Researcher: The target is a hydrocarbon binding protein from Bacillaceae: MENVESGEIEMEQHENIQQSEEKATKETPPAGGVPVFGYELLKNILLPELLGKEERNILYWAGRSLARKFPLSSTDELIHFFAEAGWGSLIIAEMNKNEMILELSSPLIDKRFELQENPTFGLEAGFIAEQVQNQRKCISETYETVKRKNKIQFTVQWDRKDETSTEKLA
The starting minibinder, 86 residues long, is: NEKLEKLLKLAKMVLKILESEFEEMKKNPAKSYIILYAYVEILKAVLEYGKNLSEDIKEILEAFVEVLEEMLEELEEAMEEEEEEQ

Here is the predicted structure of the unmutated complex.
Amino acid sequence: MENVESGEIEMEQHENIQQSEEKATKETPPAGGVPVFGYELLKNILLPELLGKEERNILYWAGRSLARKFPLSSTDELIHFFAEAGWGSLIIAEMNKNEMILELSSPLIDKRFELQENPTFGLEAGFIAEQVQNQRKCISETYETVKRKNKIQFTVQWDRKDETSTEKLA
Amino acid sequence: NEKLEKLLKLAKMVLKILESEFEEMKKNPAKSYIILYAYVEILKAVLEYGKNLSEDIKEILEAFVEVLEEMLEELEEAMEEEEEEQ
């Protein structure tokens, strides 16, 4: 008669607890089928409670450190990495001589703004800064701002006079 | 104290989630490696630059890092085995 979800209560209570853990993992699947639920809980819940005002700066340095492990050769590789890491969809909004503007969005970021008043994106900013610094050979810094519809704008800036590991060109 | 107990419970729950998912993570070892490596780098930065962390929290975070580093080693082995079989 009906397609009713006629669940039996007592056994389903036990299964519901285990299935909630499994469903939470499934419903927040990582880019490429890898779970990111623990990652999101760490970033969005645990770290703000532990770090308070220092959170953005600590994450910025962690992002730079992470980028040194995964050096990328182009902005296209950067965009791909964001998808692979489950950080979201990154696009190039603007490119100038001394700065690049990137925009980040994802359903997970939408959910973060529903759960937190001031989510931080220091990890992503630091990762971008280090990758651009490696690619352009100039000291680079990234600043983030929240745009409408919970899009995150990253402005990465460099100065060609501040070359990094190589001396200025002779 | 009540905040500390919440944080410890949350950290243990995160670890249990990762452990329960590890067999699935091994099916995509390169991608899983990236995600777990990010966890390790974040936790190491917290341990190095975080201020006023209690010793109980530091011990849990250090144990967390140890487990994650073991998982990273297993993922590296899985990636090497896939390359050898090709």
Where do they meet?

Modeller: The binder's first two helices cover a largely hydrophobic, helical surface, including target L42, L46, L50, L66 and F70, and reach a loop at target P35. All structures and binding outcomes here are computational estimates, not measurements. Each trial mutates the best design so far, the template.

Researcher: Is it true that L10I with S32I would leave binding unaffected?

Modeller: No, predicted binding drops. In helix 1, I10 keeps target I45 and L46 but loses L41. In helix 2, I32 reaches target P35, where serine had no stable partner. Either mutation could be responsible.

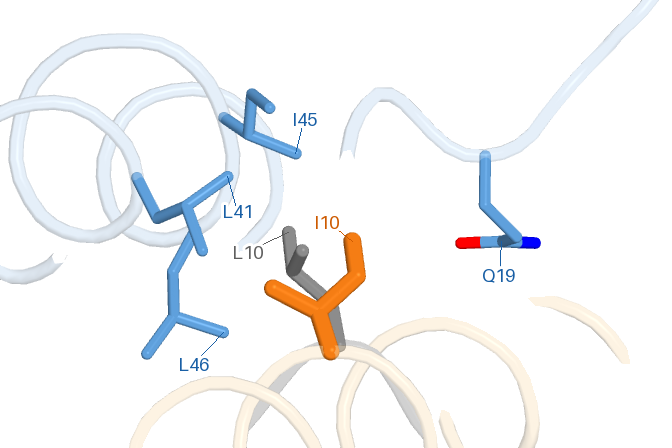
L10I near target L41, I45 and L46, with the old side chain gray, the new orange and target residues blue. These views use one predicted model apiece and draw its polar contacts as dashes; the text follows the consensus of the predictions, so the two can differ.

Researcher: Good or bad for binding: E24R?

Modeller: Bad, by prediction. E24, in helix 1, has no lasting target contact, and arginine only grazes target S20. Binder Y33 also loses target K69, but the contacts offer no clear cause.

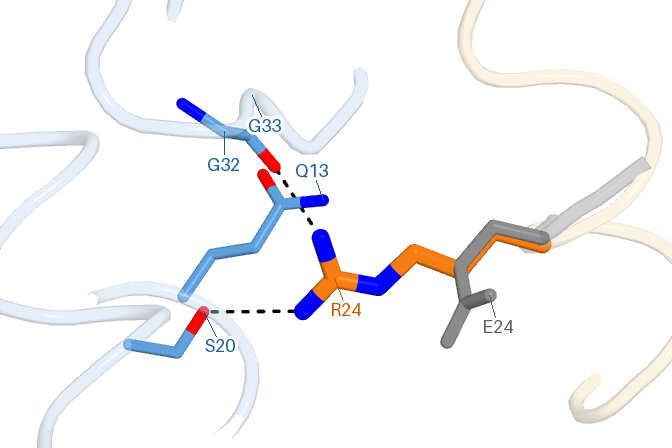
E24R near target S20, G32 and G33, with the old binder overlaid on the new pose.

Researcher: True or false: V14I with E21Y would boost affinity.

Modeller: True, predicted affinity rises, and this becomes the template. In helix 1, V14 only brushes target G38 and L41, whereas the larger isoleucine settles against both, plus L42 and L46. Y21 keeps glutamate's contact with target P35, and binder S32 gains a hydrogen bond to the backbone of target G32. Fuller hydrophobic packing plausibly helps, though the mutations share the credit.

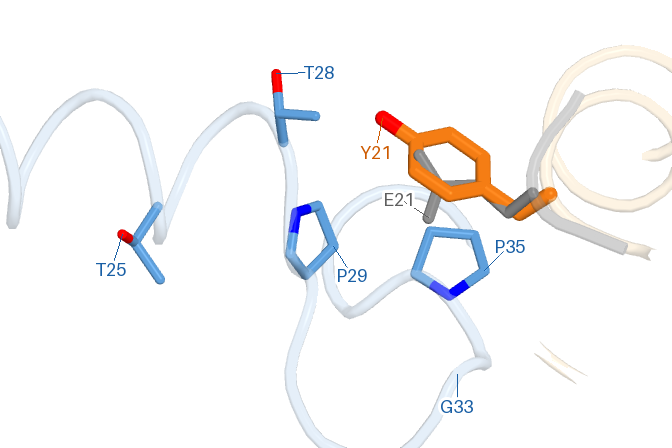
E21Y near target G33 and P35.

Researcher: Is binding better after E41K with I42A, or not?

Modeller: Not. It is predicted to be far worse. In helix 2, K41 preserves the hydrogen bond to target S65 but loses L66. I42 nestles among target L47, L59 and L123, and alanine reaches only L47. A cavity or the reversed charge could explain the loss.

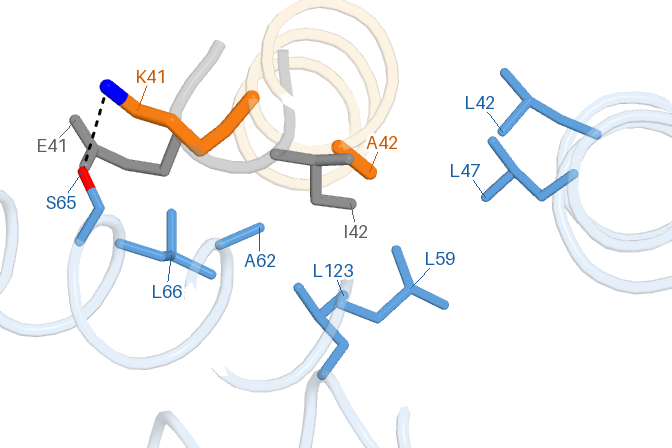
E41K and I42A near target L47, L59, S65, L66 and L123.

Researcher: True or false: with E24R and Y39L, the binder holds less tightly than the template.

Modeller: False; computed binding is roughly equal, so the template stays. E24 now rests against target G33, which arginine only skims. In helix 2, L39 retains target Y39 and L42 but loses tyrosine's hydrogen bond to the target Y39 backbone. That bond may be dispensable, unless the mutations offset each other.

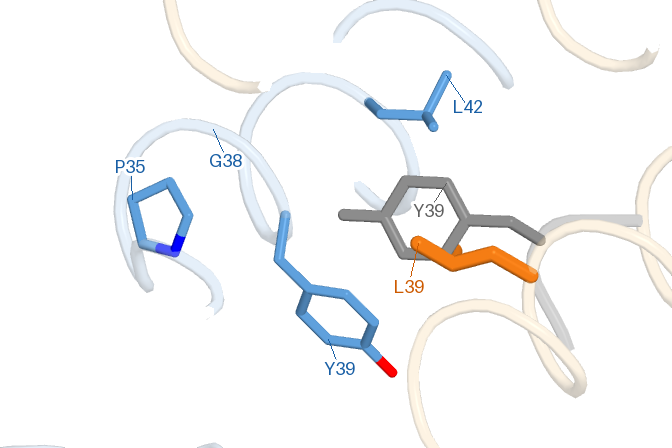
Y39L near target G38, Y39 and L42.

Researcher: Would M25T with Y39I be a step backward?

Modeller: No, the prediction is more like standing still. In helix 1, T25 keeps target G33 and gives up V34, but adds a hydrogen bond to the G33 backbone. I39, like leucine, holds target Y39 and L42 without a hydrogen bond, suggesting that hydrophobic bulk serves here. Neither mutation is kept.

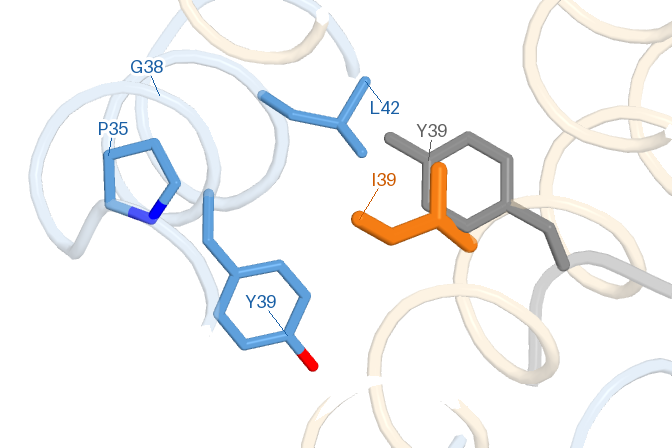
Y39I near target G38, Y39 and L42.

Researcher: Is it true that E24Q would leave binding unaffected?

Modeller: No, modelled binding falls. Glutamine loosens the contact with target G33, and binder K3 and L7 lose target E49. Both lone replacements of E24 do worse, so its negative charge may matter, although no charged partner is evident.

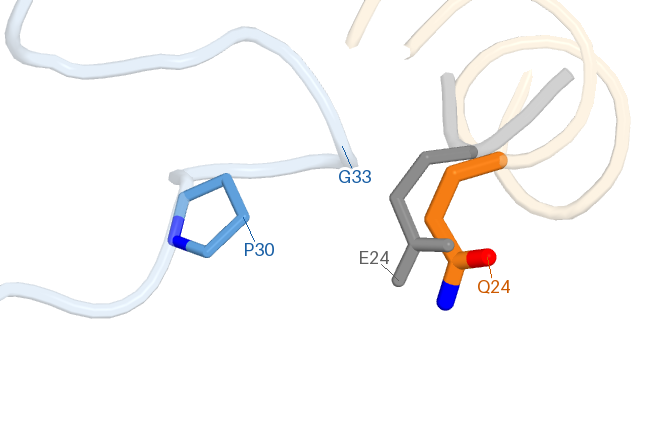
E24Q near target P30 and G33.

Researcher: Good or bad for binding: N28H?

Modeller: Good, as predicted, and it joins the template. In the loop between helices 1 and 2, asparagine only brushes target G32, while histidine lies against it. Glycine leaves its backbone exposed, which probably suits a flat ring.

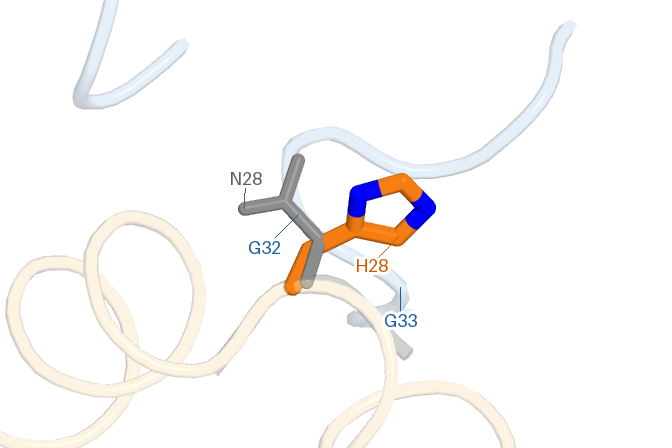
N28H near target G32 and G33.

Researcher: True or false: Y37W with Y49L would boost affinity.

Modeller: False; predicted affinity falls sharply. Both sit in helix 2. W37 touches target L66, K69 and F70, as tyrosine does. L49 keeps target I58 and W61 but loses the hydrogen bond to W61. This trial alone cannot separate the bigger ring from the missing bond.

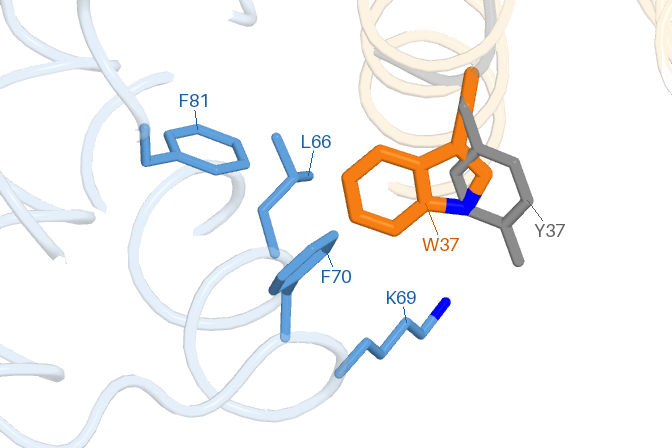
Y37W near target L66, K69 and F70, with the old binder overlaid on the new pose.

Researcher: Is binding better after I35Y with Y49W, or not?

Modeller: Not. Computed binding is much worse. I35, in helix 2, fits against target A31, V34 and A85; tyrosine retains only V34. W49 keeps target I58 and W61 without the hydrogen bond. Either larger side chain may fit poorly.

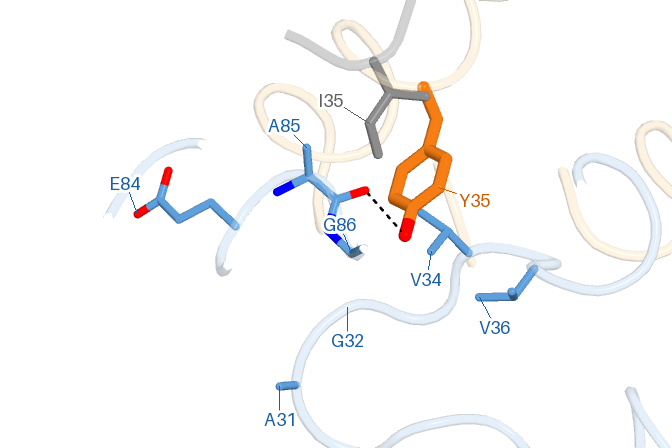
I35Y near target A31, V34 and A85.

Researcher: True or false: the Y21K variant binds less tightly than the template.

Modeller: True, it is expected to bind less tightly. Lysine still touches target P35, but aromatic rings stack well on proline, and a flexible, charged chain is probably a poorer substitute. That also fits the earlier gain when tyrosine replaces glutamate alongside V14I.

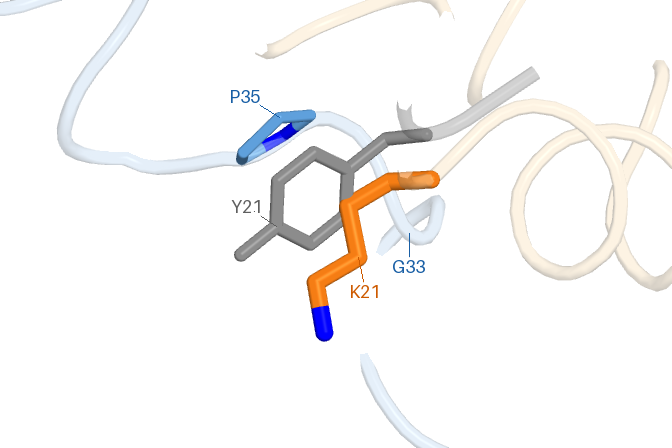
Y21K near target G33 and P35, with the old binder overlaid on the new pose.

Researcher: Would E41I with L61I be a step backward?

Modeller: Yes, predicted binding worsens greatly. I41 keeps target L66 and adds A62, but cannot hydrogen-bond to S65. In helix 3, I61 meets target L50 more closely than leucine, while binder I57 loses it. Both pairs replacing E41 fare badly, hinting that glutamate matters, though lysine keeps the S65 bond and neither mutation is isolated.

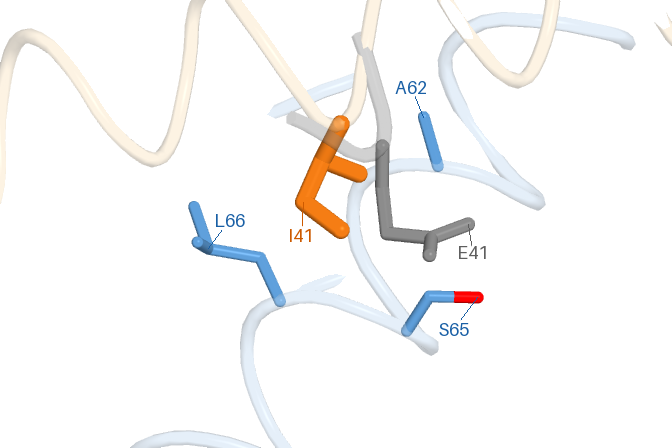
E41I near target A62, S65 and L66.

Researcher: Is it true that G50K would leave binding unaffected?

Modeller: Yes, essentially unaffected in the prediction, so it is not kept. In the loop after helix 2, glycine grazes target L51 and I58; lysine leans on both and forms a salt bridge with target E54. Exposed salt bridges often add little, and losses elsewhere, including binder L10's contact with target L41, may cancel any gain.

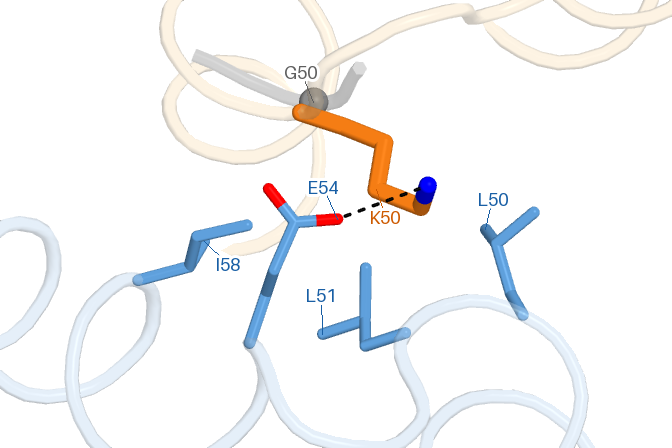
G50K near target L51, E54 and I58, with the old binder overlaid on the new pose.

Researcher: Good or bad for binding: K3I with Y39T?

Modeller: Bad, by a large predicted margin. I3, in helix 1, loses the salt bridge to target E49, though binder K6 takes it over. T39 loses the backbone hydrogen bond and scarcely reaches target Y39 and L42. Since leucine and isoleucine seem tolerated, threonine may be too small and polar, but K3I could contribute.

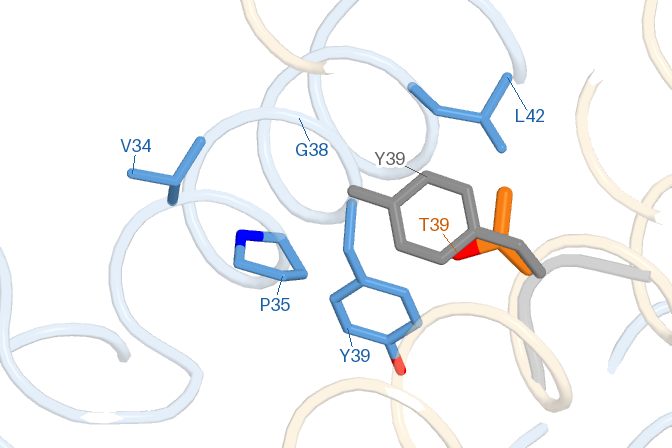
Y39T near target G38, Y39 and L42.

Researcher: True or false: Y49L alone would boost affinity.

Modeller: False; predicted affinity stays level, and the template stands. Leucine keeps target I58 and W61, so the hydrogen bond to W61 appears unnecessary. The earlier large loss therefore points to Y37W, alone or in combination, perhaps because tryptophan is too bulky there.

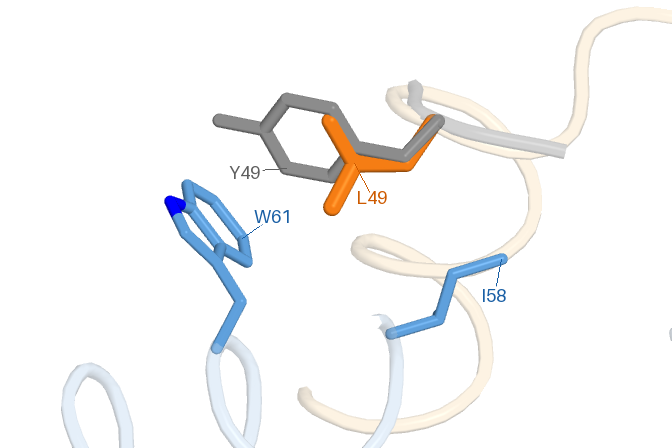
Y49L near target I58 and W61.

Researcher: Is binding better after A11G, or not?

Modeller: Not. It is modelled as worse. Alanine lightly touches target L46, and glycine has no stable contact. Glycine also favors helices less, so it may loosen helix 1.

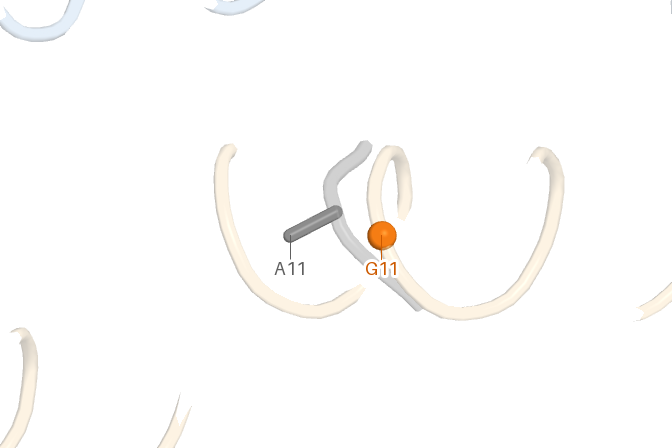
A11G, with the old binder overlaid on the new pose and no target residue close enough to draw.

Researcher: Which design comes out best?

Modeller: The one carrying V14I, E21Y and N28H. It is predicted to bind far better than the start, with a confidently modelled interface: NEKLEKLLKLAKMILKILESYFEEMKKHPAKSYIILYAYVEILKAVLEYGKNLSEDIKEILEAFVEVLEEMLEELEEAMEEEEEEQ

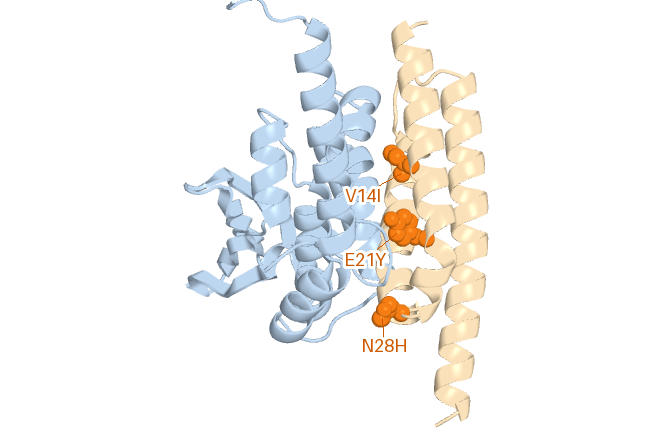
The final complex, with the target pale blue, the binder pale orange and mutated side chains as orange spheres.

Researcher: What does this target want from a binder?

Modeller: The predictions favor well-fitted hydrophobic side chains. From helix 1, binder L10 and I14 cover target L41 and L46. Rings suit the target's loop, with binder Y21 on P35 and H28 on G32.

In helix 2, they favor keeping binder I35 against target V34 and A85, Y37 against L66 and F70, E41 beside S65, and I42 among L47, L59 and L123, although that evidence comes from paired mutations. Binder positions 39 and 49 appear to need hydrophobic bulk more than hydrogen bonds, and an added salt bridge from position 50 brings no net predicted gain.

They argue against glycine at binder position 11, lysine at 21 and replacing E24 alone. Less certainly, they disfavor larger rings at 35 and 37, and small side chains at 39 and 42.